# A minibinder against a bacterial phasin domain-containing protein

The target was a bacterial phasin domain-containing protein.

Target sequence: MQKEIIELIEQSTETAMESARRIGELNQRTFEKMFQYQADLAAFYMDASARGLELITKAKGYQDLMAGQTALLRECGERNMAALREGMAFANESGNEYGAMFQEGVKVAREQATRATGMMKMPA

Starting binder sequence: MMEAFQRQQNALFDFAEKLAEEDGNRRAARLIRQAKRVQNRFMDAQAELFRLAFRGPGRDGKRQIRILLKQYVRDVRRFERLMREILRAD

In silico complex, binder last:
């Protein structure tokens, strides 16, 4: 009786600690990916801004300036569409991972409750 | 970063408009003003698309993204037509 209760408590504690560890790891991976995604976009726009300034210094008239600006806007549009697709895929994958972790936690909690109920019915 | 880039783009449109006016080409100046307005519309749509996608938009948000993408494509195509007109203007 006492040994079995102690073992159940230890197993439940280990399960909770593993769940906390897994959540922490998922959170860290999610933040790392978000940071890299934002850093890549920031680097692209810093380069695009520098190219925009170059247009001013090299343009000989409004036609040159507008043509260069159109090409730059086209490149930025293409990069933005790629980034949008990547962001939507990332959001979907992250949601699936958190959802799966929640379902697994519910299953484990249900199993532990069943074991505890069985232990309460044991003869003293 | 998108907002700072958009402000720079607006300044470039303003400079190009001034150059067209100095060249005496009032039609080009008017077209450049129109192009600036269209560019601001599709840049604003891009910003909203990122906001929706980054937050994980759900079912209703996915429909909003599709609507905004259609609007974005229409505005980009209109912008490209305006740019061809500007390059042909006297």

All structures and outcomes here were computed, and none was measured in an experiment.

## The helical faces around target Leu73 and Asn80

The first candidate combined F5I, Y72F and F79D in the binder, and gave a large predicted loss against the starting design. Phe5, on helix 1, had nestled among target Tyr45, Ala48, Leu72, Leu73 and Cys76. On helix 3, Tyr72 had touched target Met81 and Phe79 target Leu73. The mutant could not be placed reliably, so its contacts were unknown. Shrinking one aromatic residue and replacing another with a charge plausibly spoiled the hydrophobic packing, but no mutation could be singled out.

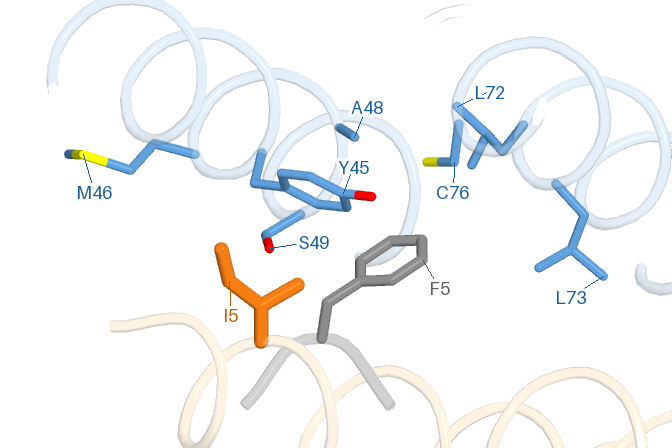
F5I, with the old side chain in gray, the new one in orange, and target residues including Tyr45, Leu72 and Leu73 in blue. These views use one predicted model apiece and draw its polar contacts as dashes; a bond that most other predictions lack is treated as absent in the text.

Q46M, on binder helix 2, was predicted to bind more tightly and became the baseline. The glutamine had hydrogen-bonded to target Asn80; methionine gave up that bond but still lay against the residue. Elsewhere, binder Leu87 picked up target Ala67, while binder Tyr72 drew away from target Met81. A flexible nonpolar side chain apparently suited this spot, though the shifts on helix 3 may have contributed.

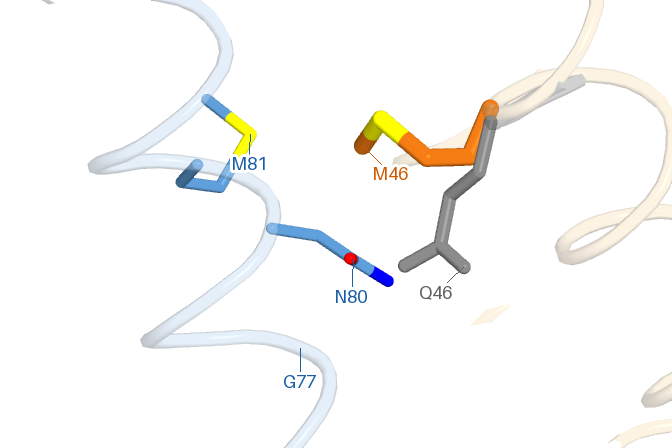
Q46M beside target Gly77, Asn80 and Met81.

The calculation disfavored Q8M, on binder helix 1. Gln8 had rested on target Ser49 and Gly52 and hydrogen-bonded to the Ser49 backbone. Methionine kept the packing and reached target Leu53, but the bond disappeared, as did the contact between binder Leu87 and target Ala67. Which difference mattered was unclear, but touching more of the target was evidently not enough.

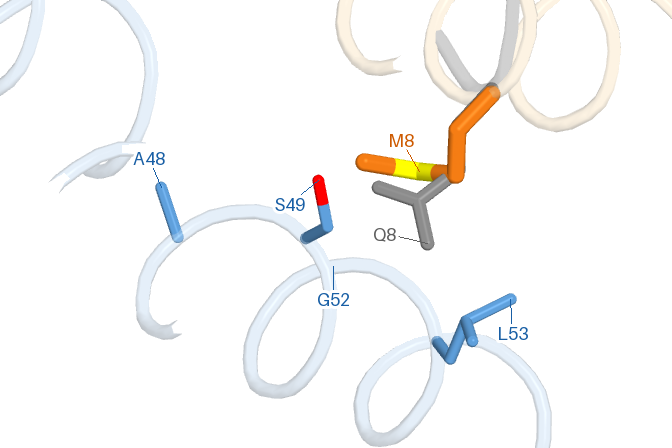
Q8M with target Ser49, Gly52 and Leu53.

With F79I alone, on binder helix 3, came a large predicted loss. Phe79 had leaned on target Leu73, and the isoleucine variant yielded no trustworthy complex. Since isoleucine is also hydrophobic, the likely requirement was the ring's size or shape, whether for meeting the target or for holding the binder's own helices together.

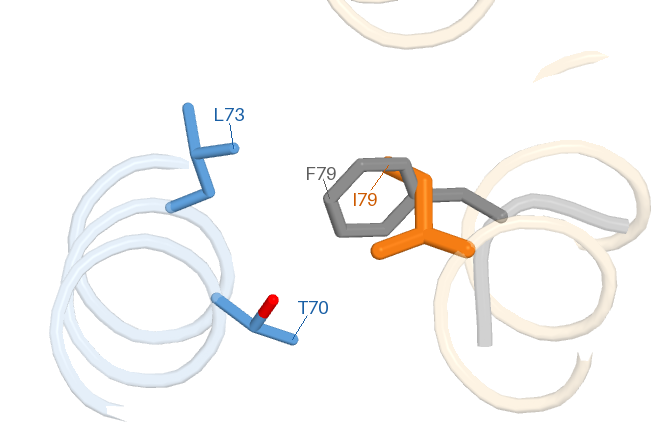
F79I near target Thr70 and Leu73.

## Helix 1 and the patch around target Ile56 and Met66

F15Y made no appreciable difference to the prediction and was not retained. Either ring on binder helix 1 lay against target Ile56 and Leu65. The site seemed to have room for the extra hydroxyl, although it found no hydrogen-bond partner on the target.

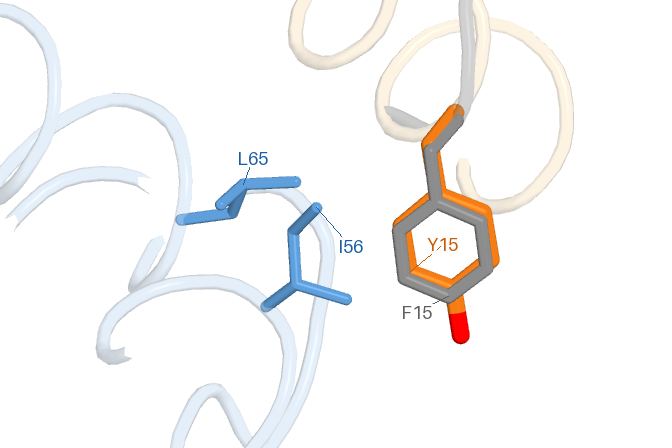
F15Y alongside target Ile56 and Leu65.

Pairing A16G in helix 1 with D90N at the binder's C terminus produced a predicted gain, and both joined Q46M in the baseline. Ala16 had sat against target Leu65 and Met66, whereas glycine only grazed these and Tyr62. Binder residue 90 was peripheral in either form. Meanwhile, binder Leu12 gained target Leu55 and binder Glu80 formed a salt bridge with target Arg74, although binder Gln9 lost its packing against target Gln69. Glycine usually costs helix stability, so a small resettling of the interface may have compensated, but neither mutation was tested alone.

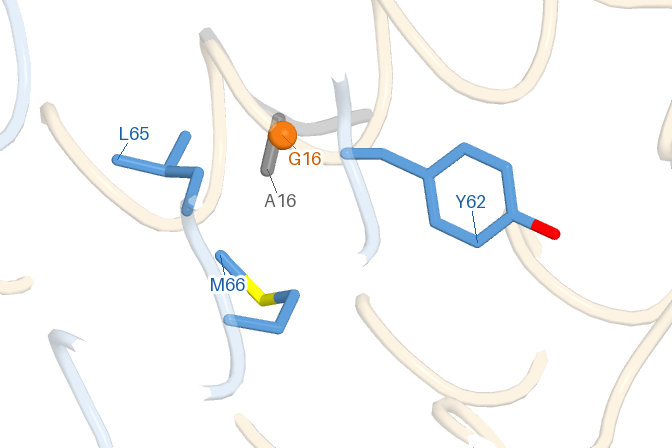
A16G opposite target Tyr62, Leu65 and Met66.

The candidate carrying L12S and F13L, both on helix 1, was predicted to bind more weakly. Leu12 had covered target Leu55, Ile56, Leu65 and Gln69; serine packed only against Ile56, while adding a hydrogen bond to Gln69. Phe13 had spanned target Met66, Gln69 and Leu73, of which leucine retained just Met66. The new bond probably could not repay the nonpolar surface surrendered by the smaller side chains.

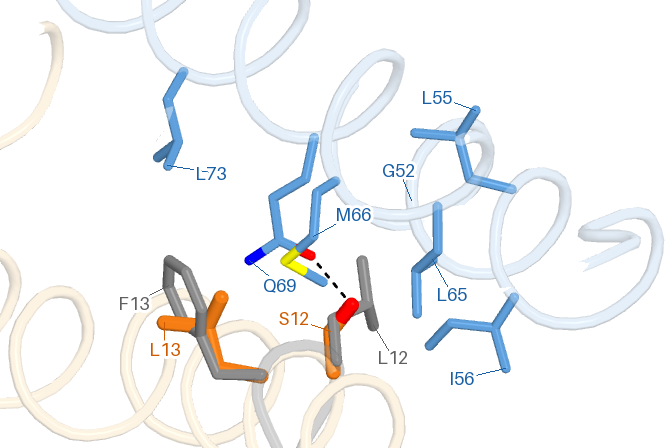
L12S and F13L with target residues including Ile56, Met66, Gln69 and Leu73.

## The flank near target Met81 and Leu84, and the central contacts

Together, L49Y on helix 2 and M83L on helix 3 were strongly disfavored by the calculation. Binder Leu49 had met target Leu84, and binder Met83 had bridged target Met66 and Thr70. No dependable arrangement emerged for the mutant. Tyrosine may have been too bulky, or branched leucine a poor substitute for methionine's reach, but the pair left this unresolved.

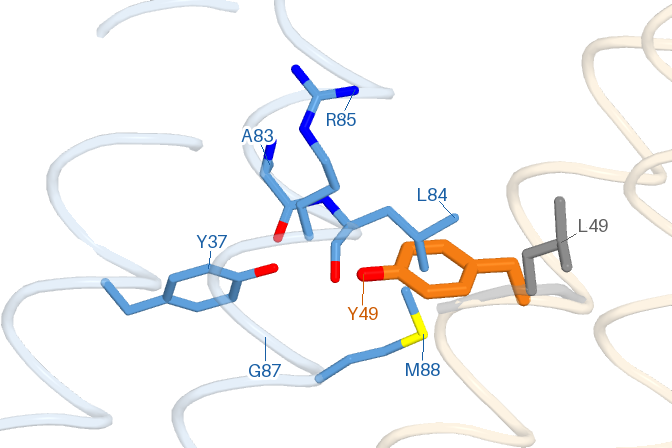
L49Y laid onto the earlier design's pose, near target Ala83, Leu84 and Met88.

Q8N on helix 1 with L69W on helix 3 led to a large predicted loss. Asparagine, a methylene shorter than glutamine, lost the backbone hydrogen bond to target Ser49 and hardly reached that residue. Tryptophan touched target Met81, as leucine had. Binder Phe5 also lost target Leu72, and binder Met83 lost target Thr70, suggesting that one or both mutations disturbed the fit more widely.

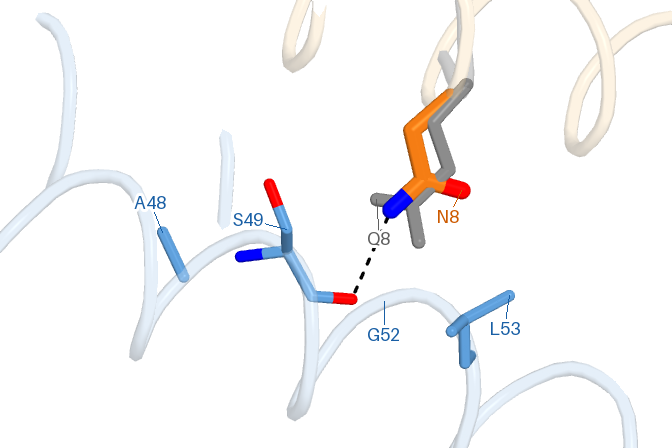
Q8N near target Ala48, Ser49 and Gly52.

A binder with F13E, L19I and F79L was predicted to bind far more weakly. In the baseline, Phe13 lay across target Met66, Gln69 and Leu73, Leu19 against target Gly61 and Tyr62, and Phe79 against target Leu73. The mutant's placement was too uncertain to read. The outcome fitted a need for Phe79, although a charge beside nonpolar residues or a β-branched side chain in helix 1 could also have hurt.

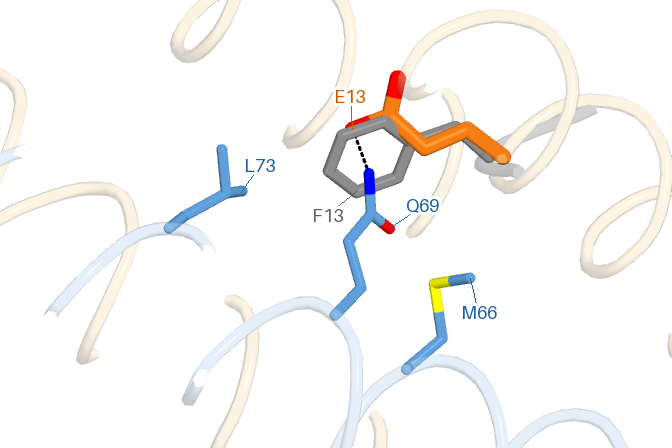
F13E facing target Met66, Gln69 and Leu73.

## The end of helix 3 and the face of helix 2

L87A, near the end of binder helix 3, left the prediction essentially unchanged, and leucine stayed. Its side chain had contacted target Gln63 and Ala67, whereas the alanine variant made a backbone hydrogen bond to Gln63. The salt bridge from binder Glu80 to target Arg74 also vanished, so neither that bridge nor the leucine's bulk appeared essential.

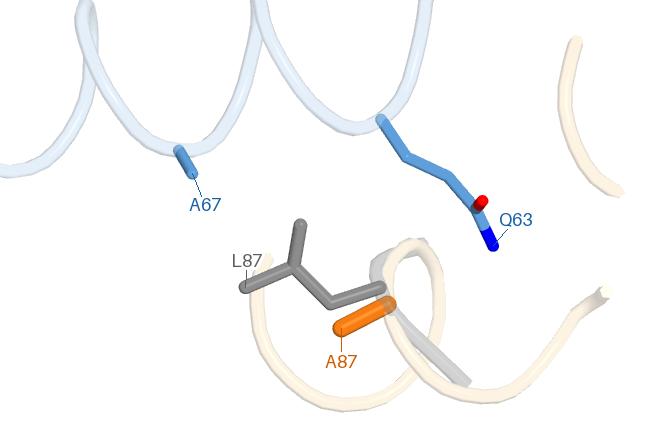
L87A beside target Gln63 and Ala67.

The calculation favored the combination of F15Y, Q39Y and F50M, and all three entered the baseline. Tyr15 kept target Ile56 and Leu65. On helix 2, Tyr39 took over the glutamine's contact with target Leu73, and Met50 held target Leu41 and Asn80 while relinquishing Ala83 and Leu84. Binder Phe5 gained target Ser49, binder Phe13 lost target Met66 and Leu73, and the salt bridge to target Arg74 opened.

Because F15Y alone had been neutral on an earlier baseline, the helix 2 mutations were the likelier contributors. An aromatic ring might cover target Leu73 better than an amide, and methionine might adapt more easily than phenylalanine, but neither effect was isolated.

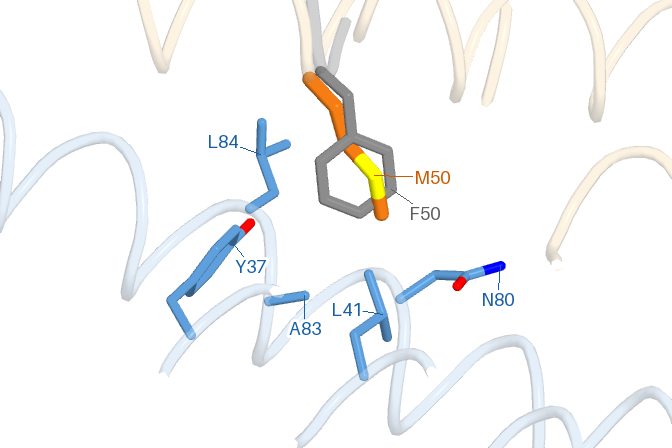
F50M among target Leu41, Asn80, Ala83 and Leu84.

## Helix 1 along target Ser49, Gly52 and Gln69

Q8L came out level with the baseline in the calculation and was not adopted. Like methionine earlier, leucine contacted target Ser49, Gly52 and Leu53 without the glutamine's hydrogen bond. That bond therefore looked dispensable, at least on this baseline, and the local contacts did not explain why the two nonpolar replacements fared differently.

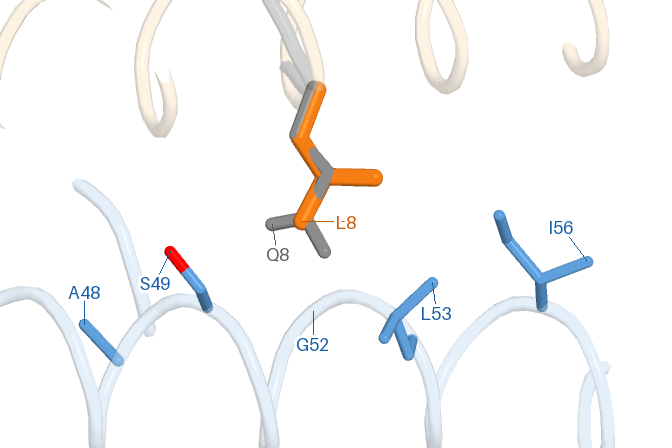
Q8L with target Ser49, Gly52, Leu53 and Ile56.

For F13W, G56N and Y72E together, the result was a predicted loss. Trp13 added target Met66 to the existing Gln69 contact, and Asn56, in a binder loop, settled against target Ala91. Glu72 made no lasting contact where tyrosine had brushed target Gly77 and Met81. Elsewhere, binder Phe79 lost target Leu73, binder Met50 exchanged target Leu41 for Ala83, and binder Gln9 lost its backbone hydrogen bond to target Gln69. These disruptions may have outweighed the additions, though their source was uncertain.

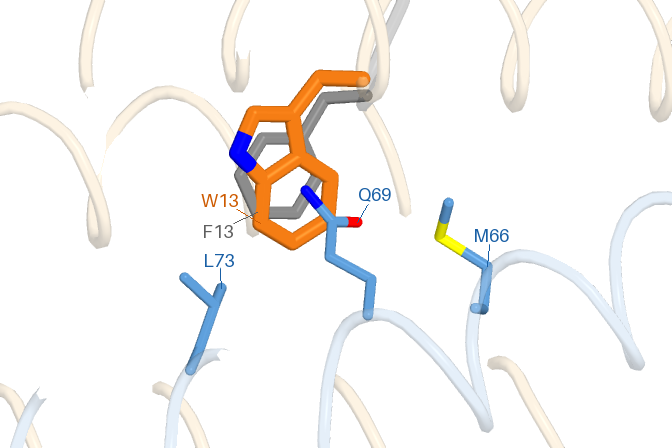
F13W next to target Met66, Gln69 and Leu73.

Predicted binding held steady with L12I, so the baseline stood. Isoleucine preserved the leucine's contacts with target Gly52, Ile56 and Leu65 and added Gln69. Taken with the earlier serine-containing candidate, this suggested that nonpolar bulk mattered more here than the exact branching.

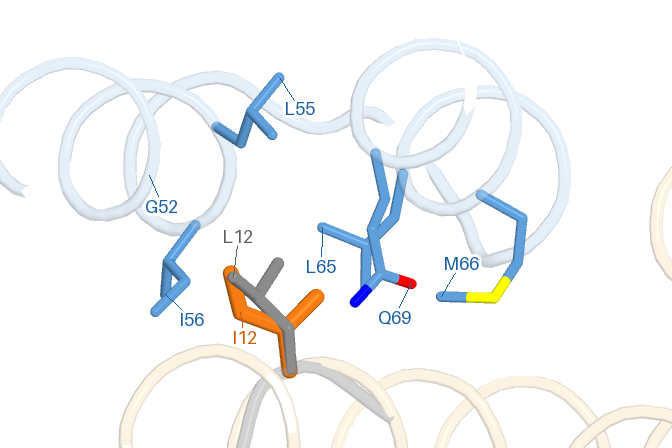
L12I among target Gly52, Ile56, Leu65 and Gln69.

## Polar contacts and the edge of helix 3

Two binder loop mutations, N25Q and A89T, brought neither a predicted gain nor a loss and were left behind. Gln25 still rested on target Tyr62 but lacked the asparagine's hydrogen bond to it. Thr89 kept the backbone bonds to target Tyr62 and Gln63 and added its own bond to Tyr62. The changes may have cancelled, or both may have mattered little.

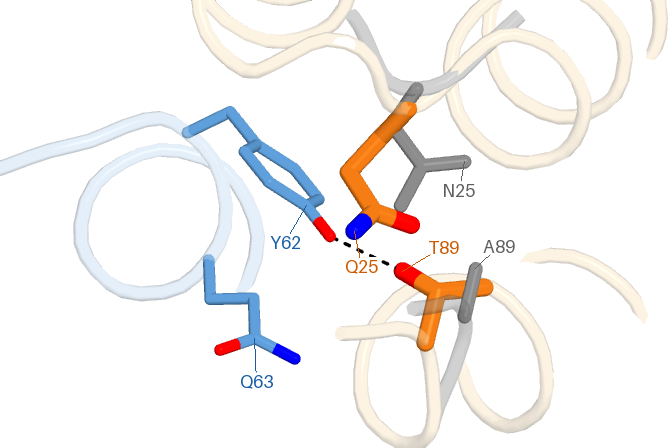
A89T and N25Q around target Tyr62 and Gln63.

When Q8L was combined with V73H, the calculation showed no preference, and neither was kept. Leu8 again traded the hydrogen bond to target Ser49 for contact with target Leu53. On helix 3, His73 reached target Met81, where valine had made no consistent contact, while binder Ala89 lost its backbone bond to target Gln63. Extending this edge brought no evident net benefit.

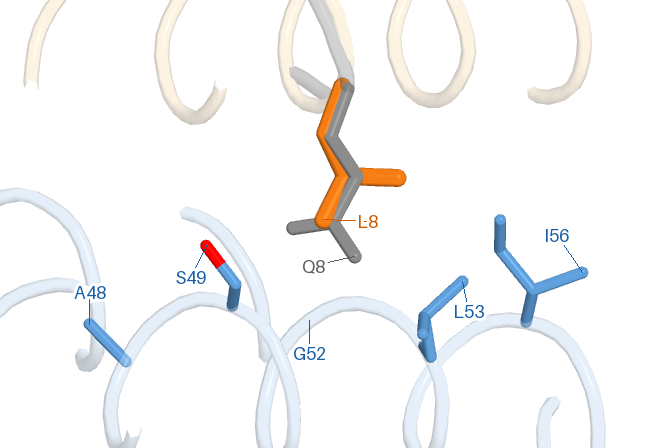
Q8L opposite target Ala48, Ser49, Gly52 and Leu53.

Q9L, on binder helix 1, was predicted to weaken binding. Leucine retained the backbone hydrogen bond to target Gln69 and the packing against target Leu73, but could not reproduce the side-chain bond to Gln69. Its neighbours loosened too: binder Phe5, Gln8 and Leu12 lost target Leu73, Gly52 and Leu65, respectively. The glutamine's amide probably helped hold helix 1 in register.

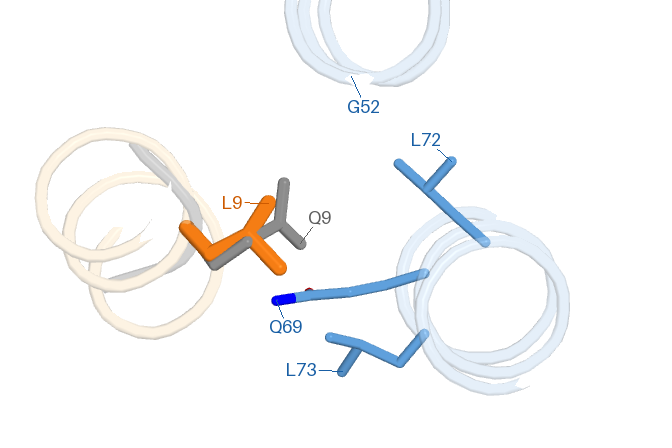
Q9L near target Gln69, Leu72 and Leu73.

I67Q, L69V and E80F, all on binder helix 3, were jointly neutral in the prediction and were not carried forward. Residue 67 stayed clear of the target in both forms. Val69 gave up the leucine's contact with target Met81 and only skimmed target Leu84. Phe80 spread over target Thr70, Leu73 and Arg74, where glutamate had scarcely reached Arg74. The added packing may have offset what was lost.

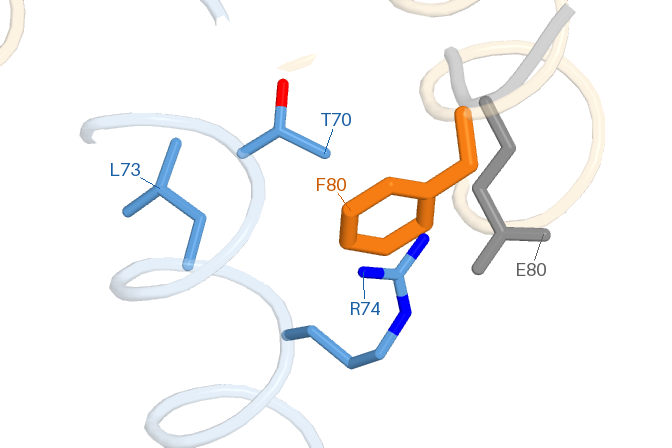
E80F alongside target Thr70, Leu73 and Arg74.

## The whole interface

The best design carried F15Y, A16G, Q39Y, Q46M, F50M and D90N. It showed a large predicted gain over the starting binder, with a confidently modelled interface.

Final binder sequence: MMEAFQRQQNALFDYGEKLAEEDGNRRAARLIRQAKRVYNRFMDAMAELMRLAFRGPGRDGKRQIRILLKQYVRDVRRFERLMREILRAN

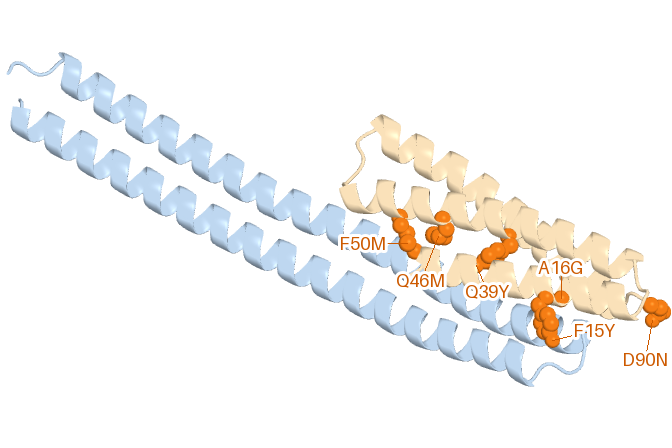
The final complex, with the target in pale blue, the binder in pale orange and side chains that differ from the start as orange spheres.

The predictions favored a mostly nonpolar face spread over all three binder helices. On helix 1, that meant keeping Phe5 in the patch around target Tyr45 and Leu73, leucine or isoleucine at position 12 against target Ile56 and Leu65, and phenylalanine or tyrosine at 15. Gln9, bonded to target Gln69, was the polar side chain with the clearest support. Position 8 accepted glutamine or leucine, whereas methionine was disfavored.

On helix 2, the calculation preferred methionine to glutamine at 46, beside target Asn80. Binder Tyr39 and Met50 were favored only as part of a combination, as were Gly16 and Asn90 elsewhere. On helix 3, the strongest case was for keeping Phe79 against target Leu73: every candidate that replaced it suffered a large predicted loss, including the one with isoleucine alone.

The predictions argued against removing that ring or the Gln9 amide. Less certainly, since the mutations came in groups, they argued against small polar or charged residues at binder positions 12 and 13, and bulky aromatics at 49 and 69. The loops near target Tyr62 and the side chain at binder position 87 were more forgiving, and extra contacts at the edges did not reliably bring a predicted gain.